Side-chain edits to a nanobody modelled against a Microbacterium Lrp/AsnC regulator

The target, an Lrp/AsnC family transcriptional regulator from an unclassified Microbacterium, possibly a single domain of it: MRAPRADAAAARVIRDIRVRLDSAALGYPLQGIIKVRMRNHTPQNVRDLYDALAAIPHALQVFHVAGVDDFLVHVAVPSAEALRDTVLRHITVHPAVRSTETQLVFELRDGSGLLPVD

The starting nanobody: QVQLVESGGGLVQPGGSLRLSCAASGFTSSIDLMAWFRQAPGKEREGVSWLGSDGDTTTYVDSVKDRFTISRHNANNTVYLQMNMLKPEDTAIYYCAAAELDEFGNRYDEFDYWGQGTQVTVSS

Here is the predicted structure of the unmutated complex.
Amino acid sequence: MRAPRADAAAARVIRDIRVRLDSAALGYPLQGIIKVRMRNHTPQNVRDLYDALAAIPHALQVFHVAGVDDFLVHVAVPSAEALRDTVLRHITVHPAVRSTETQLVFELRDGSGLLPVD
Amino acid sequence: QVQLVESGGGLVQPGGSLRLSCAASGFTSSIDLMAWFRQAPGKEREGVSWLGSDGDTTTYVDSVKDRFTISRHNANNTVYLQMNMLKPEDTAIYYCAAAELDEFGNRYDEFDYWGQGTQVTVSS
Repeated sequence: MRAPRADAAAARVIRDIRVRLDSAALGYPLQGIIKVRMRNHTPQNVRDLYDALAAIPHALQVFHVAGVDDFLVHVAVPSAEALRDTVLRHITVHPAVRSTETQLVFELRDGSGLLPVD
Repeated sequence: QVQLVESGGGLVQPGGSLRLSCAASGFTSSIDLMAWFRQAPGKEREGVSWLGSDGDTTTYVDSVKDRFTISRHNANNTVYLQMNMLKPEDTAIYYCAAAELDEFGNRYDEFDYWGQGTQVTVSS
């Protein structure tokens, strides 16, 4: 295991160090992407919804995107029922939400990344 | 045929209370999401409160939070909006709305069903 603190001046490229956990091993085998479209795009509504979506239990990450949809919410849940409850309780009833669509994730792979490997 | 009928509107003094009712009929399946909207003169219609099919999941816009309470009585398929500490800025036509959700709880567009509205006027 490396000691990344040995070069504190170079650490401005390193944002933080995190443990990556297997969501399926933690009891969250099902992943979904929830596409969210806003009713009104005021800066405050965008900020408030973004904060609310990021606080959802089981949310892995939230993307603020351009296009028809405004946000993509990536979740890991124990079951299809839990996925439905997450959408209903936290997203569909939110005042700023116009509509949602849920896509199941069949597989996730890491890309090549930004750093060259020789 | 699907109908939503609002009642309970009226004239009330500032600080007063009203309870709006929305009776739902003609549905062949359960209604998954109920909501109250309002439209003040010269303004666009805005959402006020939402109630999920579980009867426990509720949401409110900030301007009415802690003053308004949405609830449902399953026996008569009626949704209520208890409005306390009413202010002149609450003056509007109040509409009941309902939506059916898909198996994942998604709503693909705005609400499917709307009532005719009931007038609430808060004036001294």

The site combined a helical stretch of the target, including Leu83, Leu88, Arg89, Thr92 and Val93, with a strand running from Arg98 to Leu104 and the loop residues Arg39 and Pro95. The binder's CDR2 lay against Arg89, Val93 and Pro95, while CDR3 followed the strand. Numbering is sequential along each chain and follows no antibody scheme. All structures and effects described here were predicted, and none was measured. Each step edited the best design so far, the incumbent, and was compared with it.

The first step combined Gly52Lys and Asn106Arg, and computed binding fell sharply. Binder Gly52 had only grazed target Val93, whereas Asn106 had hydrogen-bonded to target Thr100 and Thr102. The variant could not be docked with confidence, so crowding by either long side chain remained a conjecture.

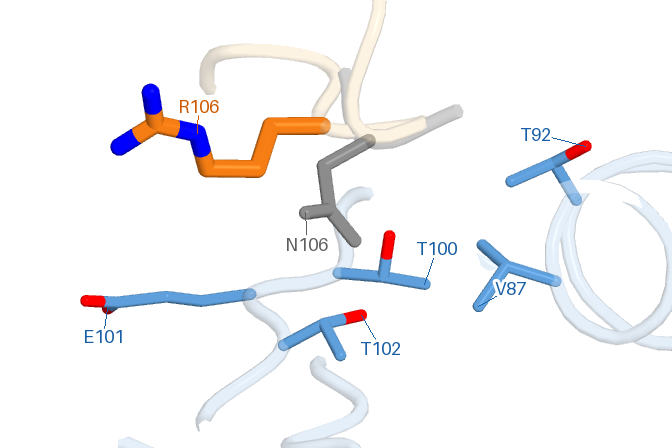
Asn106Arg near target Thr100, Glu101 and Thr102, with the old side chain gray, the new one orange and target residues blue. Each close-up shows one of several predicted models, with close polar atoms joined by dashes; the text counts only contacts that most of the models share.

Phe104Trp left predicted binding about the same. The binder's phenylalanine had rested on target Leu83, Thr102 and Leu104; tryptophan kept Leu104 and reached Ala80 instead of the others. One set of nonpolar contacts apparently replaced another, and phenylalanine stayed.

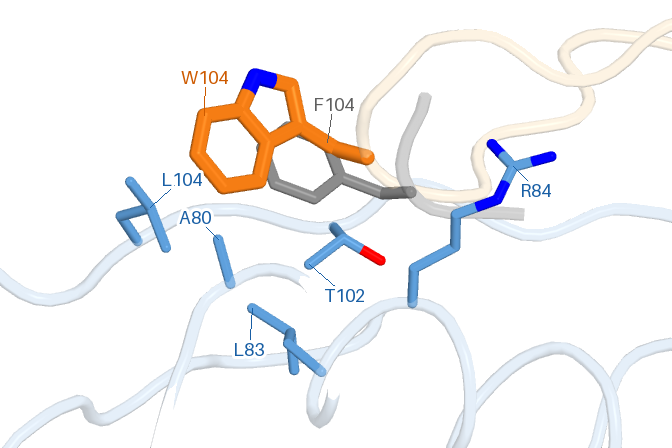
Phe104Trp with target Ala80, Leu83, Thr102 and Leu104.

With Thr57Ile and Tyr108Arg, predicted binding was greatly improved, and both edits entered the incumbent. In CDR2, isoleucine gave up threonine's hydrogen bond to target Arg89 but added Leu88 to its packing against Arg89 and Val93, as suits a hydrophobic side chain. In CDR3, Arg108 lost tyrosine's contact with target Glu101 and only brushed the strand. Binder Glu110 gained a salt bridge to target Arg98, while binder Asp54 lost its bridge to Arg89. Neither edit could be credited alone.

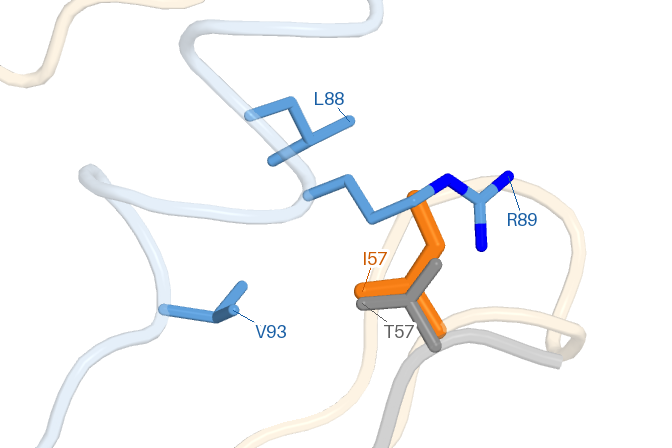
Thr57Ile with target Leu88, Arg89 and Val93.

Arg107Tyr with Asp109Glu brought a large drop in computed binding. Binder Arg107 had hydrogen-bonded to the target backbone at Thr92, Val97 and Arg98. Tyrosine lost these bonds and lay against Ser99, keeping the main-chain bond to Thr100. Binder position 109 made little contact before or after, so the lost bonds were the likelier cause.

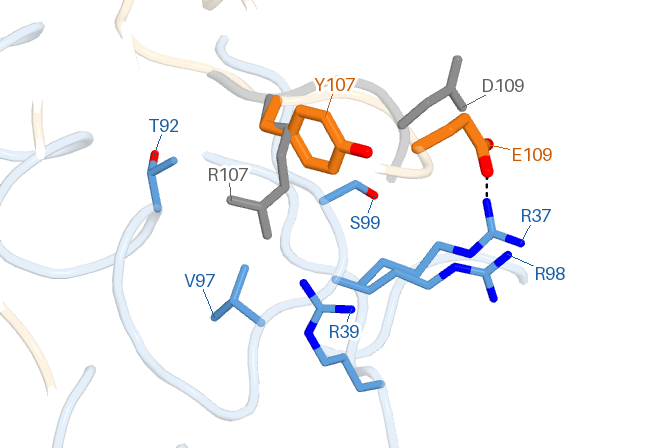
Arg107Tyr and Asp109Glu with target Thr92, Val97, Arg98 and Ser99.

Computed binding went up with Gly52Ala and Arg107Lys, and the pair was carried forward. The alanine methyl met target Leu88, where glycine had made no steady contact. Lysine kept the bonds to the target backbone at Arg98 and Thr100, lost those at Thr92 and Val97, and still sat near the like charge of Arg39. The new packing may have helped, although the edits were not separated.

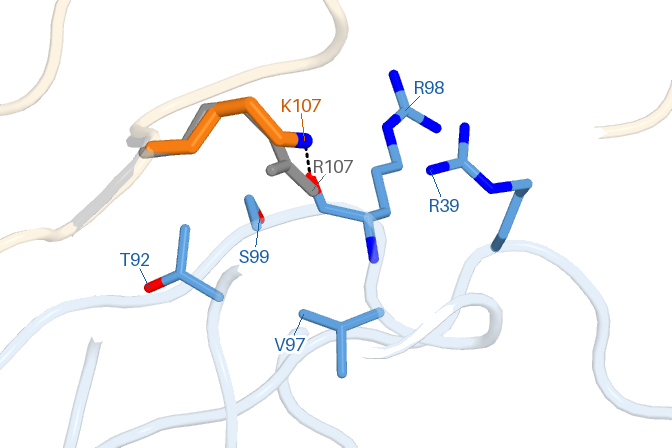
Arg107Lys with target Arg39, Thr92, Val97 and Arg98.

Leu33Tyr and Ser53Asp made no appreciable difference to predicted binding and were not retained. Both binder positions had been peripheral. Tyr33, in CDR1, now packed against target Thr92 and Val93 and bonded to the Thr92 backbone, while Asp53 formed a salt bridge with target Arg84. However, Asp53 also approached the negative target Asp85, and binder Asp102 and Glu103 lost backbone bonds to Arg84, so gains and losses may have cancelled.

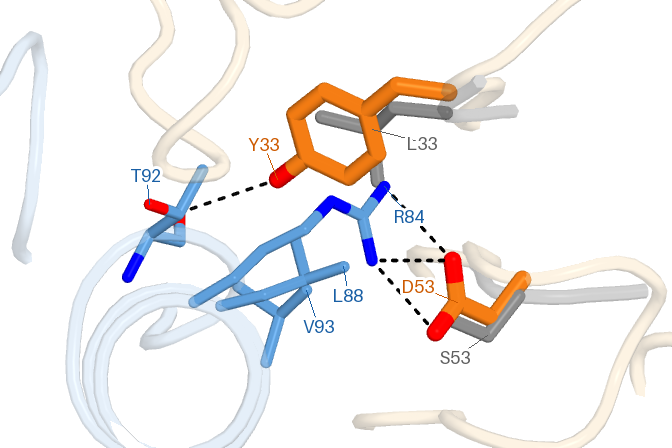
Leu33Tyr and Ser53Asp with target Arg84, Leu88, Thr92 and Val93.

Asp109Gly improved predicted binding and joined the incumbent. The edit removed a salt bridge that the aspartate had by then formed with target Arg98, but neighbouring binder Arg108 gained packing and a salt bridge with target Glu101. Glycine may have let the loop adjust, or the aspartate may have competed for Arg108.

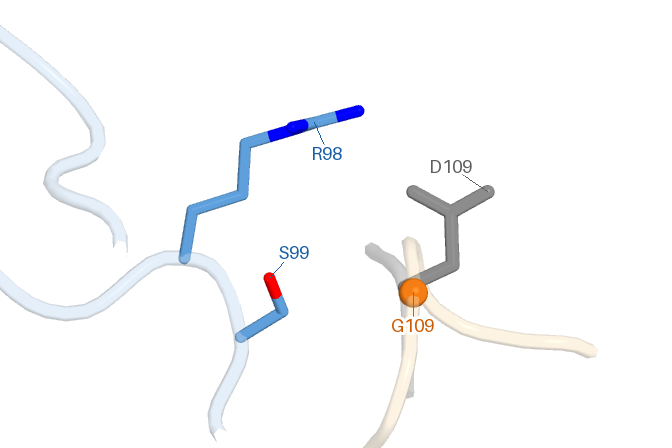
Asp109Gly beside target Arg98 and Ser99.

After Asn106Val, computed binding went down steeply. Valine lay against target Glu101 and Thr102 but could not reproduce asparagine's hydrogen bonds to Thr100 and Thr102, and a new backbone bond from binder Arg108 to target Ser99 did not compensate. This single edit suggested that the strand needed a polar partner here.

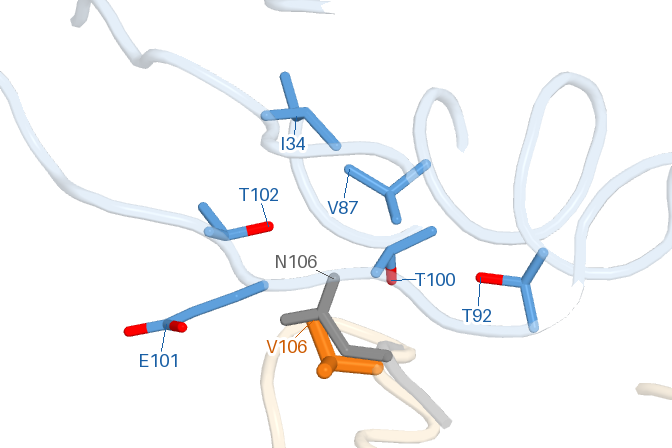
Asn106Val with target Thr100, Glu101 and Thr102.

Predicted binding was reduced by Glu103Trp with Lys107His. Where glutamate had hardly reached target Arg84, tryptophan covered Ala80, Glu81 and Arg84. Histidine lost the bond to the target's Arg98 backbone, and binder Glu110 lost its salt bridges to target Arg39 and Arg98. The added surface seemingly did not repay those polar losses.

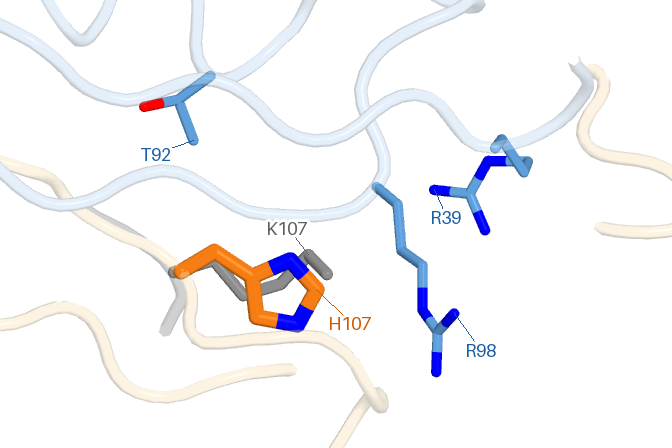
Lys107His with target Arg39, Thr92 and Arg98.

Trp50Thr and Ala52Ile together lowered computed binding. Binder position 50 exchanged contact with target Pro95 for Val93, and Ile52 touched Val93 as well as Leu88. Binder Leu101 meanwhile lost its hold on target Leu88. Either the missing ring or the added bulk could have been responsible.

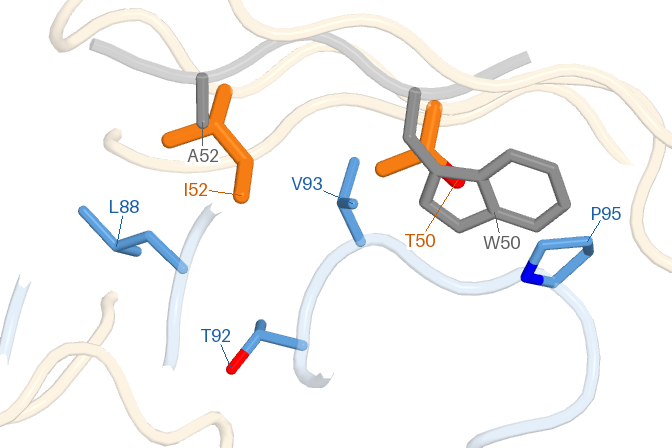
Trp50Thr and Ala52Ile with target Leu88, Val93 and Pro95.

Computed binding also went down with Phe104Ala. Alanine reached target Thr102 but neither Leu83 nor Leu104, and the bridge from binder Arg108 to target Glu101 disappeared. A methyl group was probably too small for this hydrophobic patch.

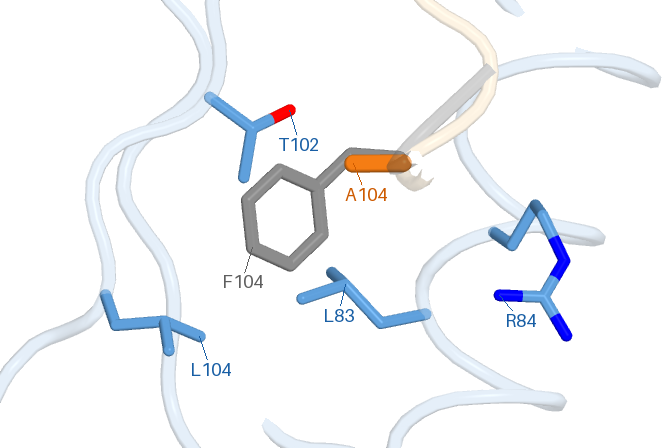
Phe104Ala with target Leu83, Thr102 and Leu104.

Under Phe104Tyr, predicted binding was essentially unchanged. The ring kept phenylalanine's contacts with target Leu83, Thr102 and Leu104, and the hydroxyl added no evident bond. The position appeared to accept any of the aromatics tried, and the incumbent kept phenylalanine.

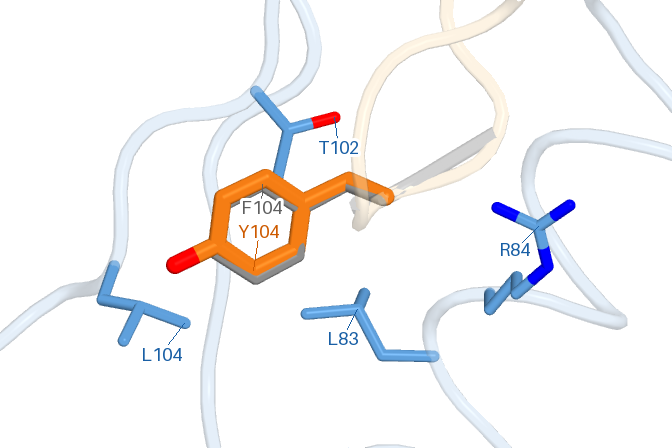
Phe104Tyr with target Leu83, Thr102 and Leu104.

Ala52Ser with Lys107His greatly reduced predicted binding. The more polar serine scarcely touched target Leu88, and binder Leu101 also left it. Histidine kept the bond to the target's Arg98 backbone this time, but binder Glu110 again lost its bridge to target Arg39. Both sides of the interface seemed to have loosened.

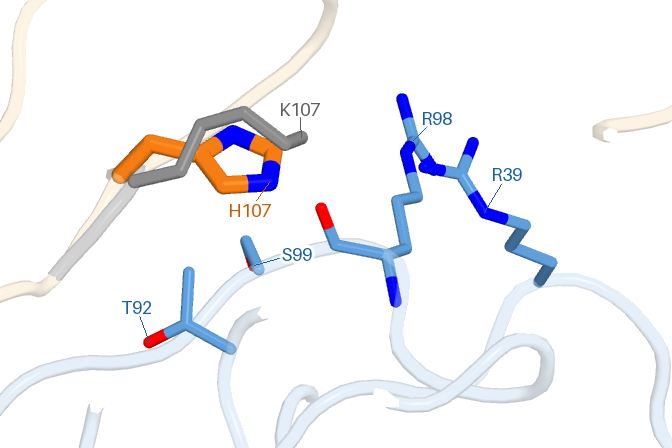
Lys107His with target Arg39, Arg98 and Ser99.

When Gly105Thr was paired with Gly109Arg, computed binding dropped markedly, and no reliable placement was found. Binder Gly105 had bonded through its backbone to target Thr92, and Gly109 had lain near target Arg98 and Ser99. Side chains might have strained the loop or brought a positive charge too near Arg98, but there were no trustworthy contacts to tell.

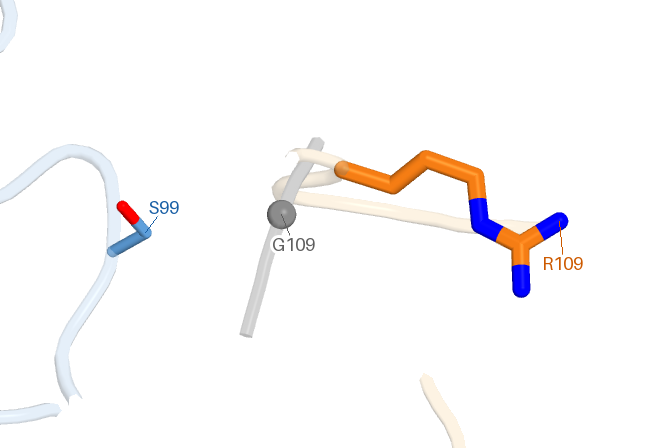
Gly109Arg near target Ser99, with the variant laid onto the incumbent's pose.

Glu103Gln and Lys107Ser sent computed binding down. Glutamine, like glutamate, only skimmed target Arg84. Serine kept the main-chain bond to target Thr100 but was presumably too short to bond to the Arg98 backbone. Binder Leu101, Arg108 and Glu110 all lost packing as well.

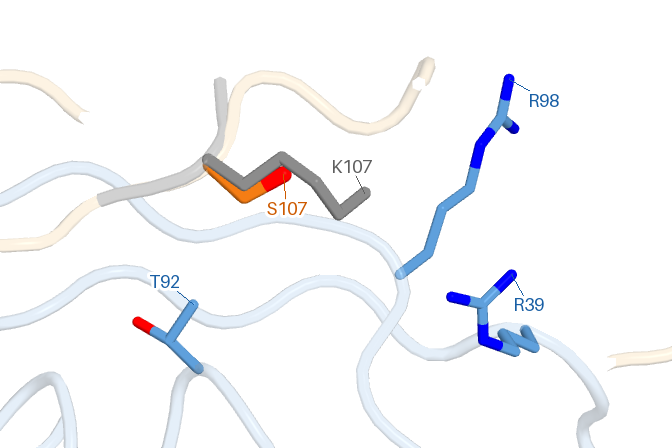
Lys107Ser with target Arg39, Thr92 and Arg98.

Predicted binding was much reduced with Ala52Val and Leu101Tyr. Binder Tyr101 still met target Leu88, but Val52 moved off it, and binder Thr59 lost its hydrogen bond to the target's Val93 backbone. Enlarging two residues that shared Leu88 may have displaced CDR2.

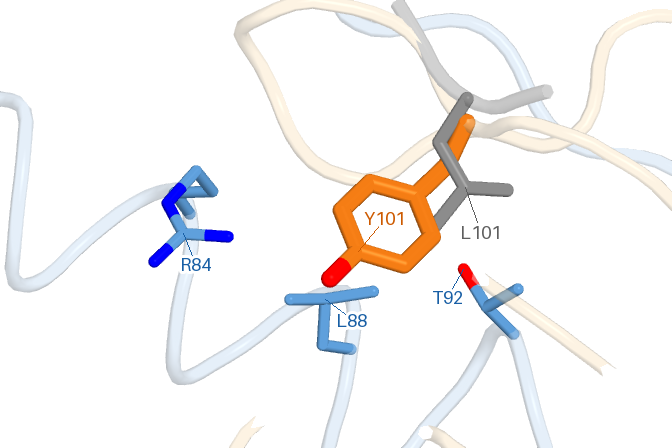
Leu101Tyr with target Arg84, Leu88 and Thr92.

The best design carried Gly52Ala, Thr57Ile, Arg107Lys, Tyr108Arg and Asp109Gly. Its interface was confidently modelled, and its predicted binding was greatly improved over the start.

Its sequence: QVQLVESGGGLVQPGGSLRLSCAASGFTSSIDLMAWFRQAPGKEREGVSWLASDGDITTYVDSVKDRFTISRHNANNTVYLQMNMLKPEDTAIYYCAAAELDEFGNKRGEFDYWGQGTQVTVSS

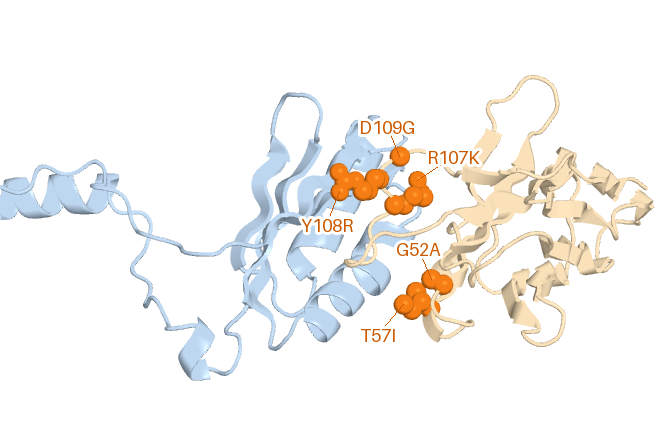
The final complex, with the target pale blue, the binder pale orange and side chains that differ from the start as orange spheres.

On the helical side of this target, the predictions favored closely fitted nonpolar groups: binder Ala52, Ile57 and Leu101 around target Leu88, with Trp50 on target Pro95 and Thr59 bonded to the target's Val93 backbone. An aromatic at binder position 104 suited the patch around target Leu104. Along the strand they favored polar partners: Asn106 for target Thr100 and Thr102, a long, flexible hydrogen-bond donor such as Lys107 for the target's Arg98 backbone, Arg108 for target Glu101, and Glu110 for target Arg39 and Arg98. Glycine was preferred at binder position 109 and retained at 105.

The clearest things to avoid in the binder were valine at 106 and alanine at 104, each tested alone. Residues larger than alanine at 52, rings or serine at 107, and replacing the glycines at 105 and 109 were also disfavored, though only in paired edits. Added contacts brought no predicted gain when they came with the loss of existing polar bonds along the strand.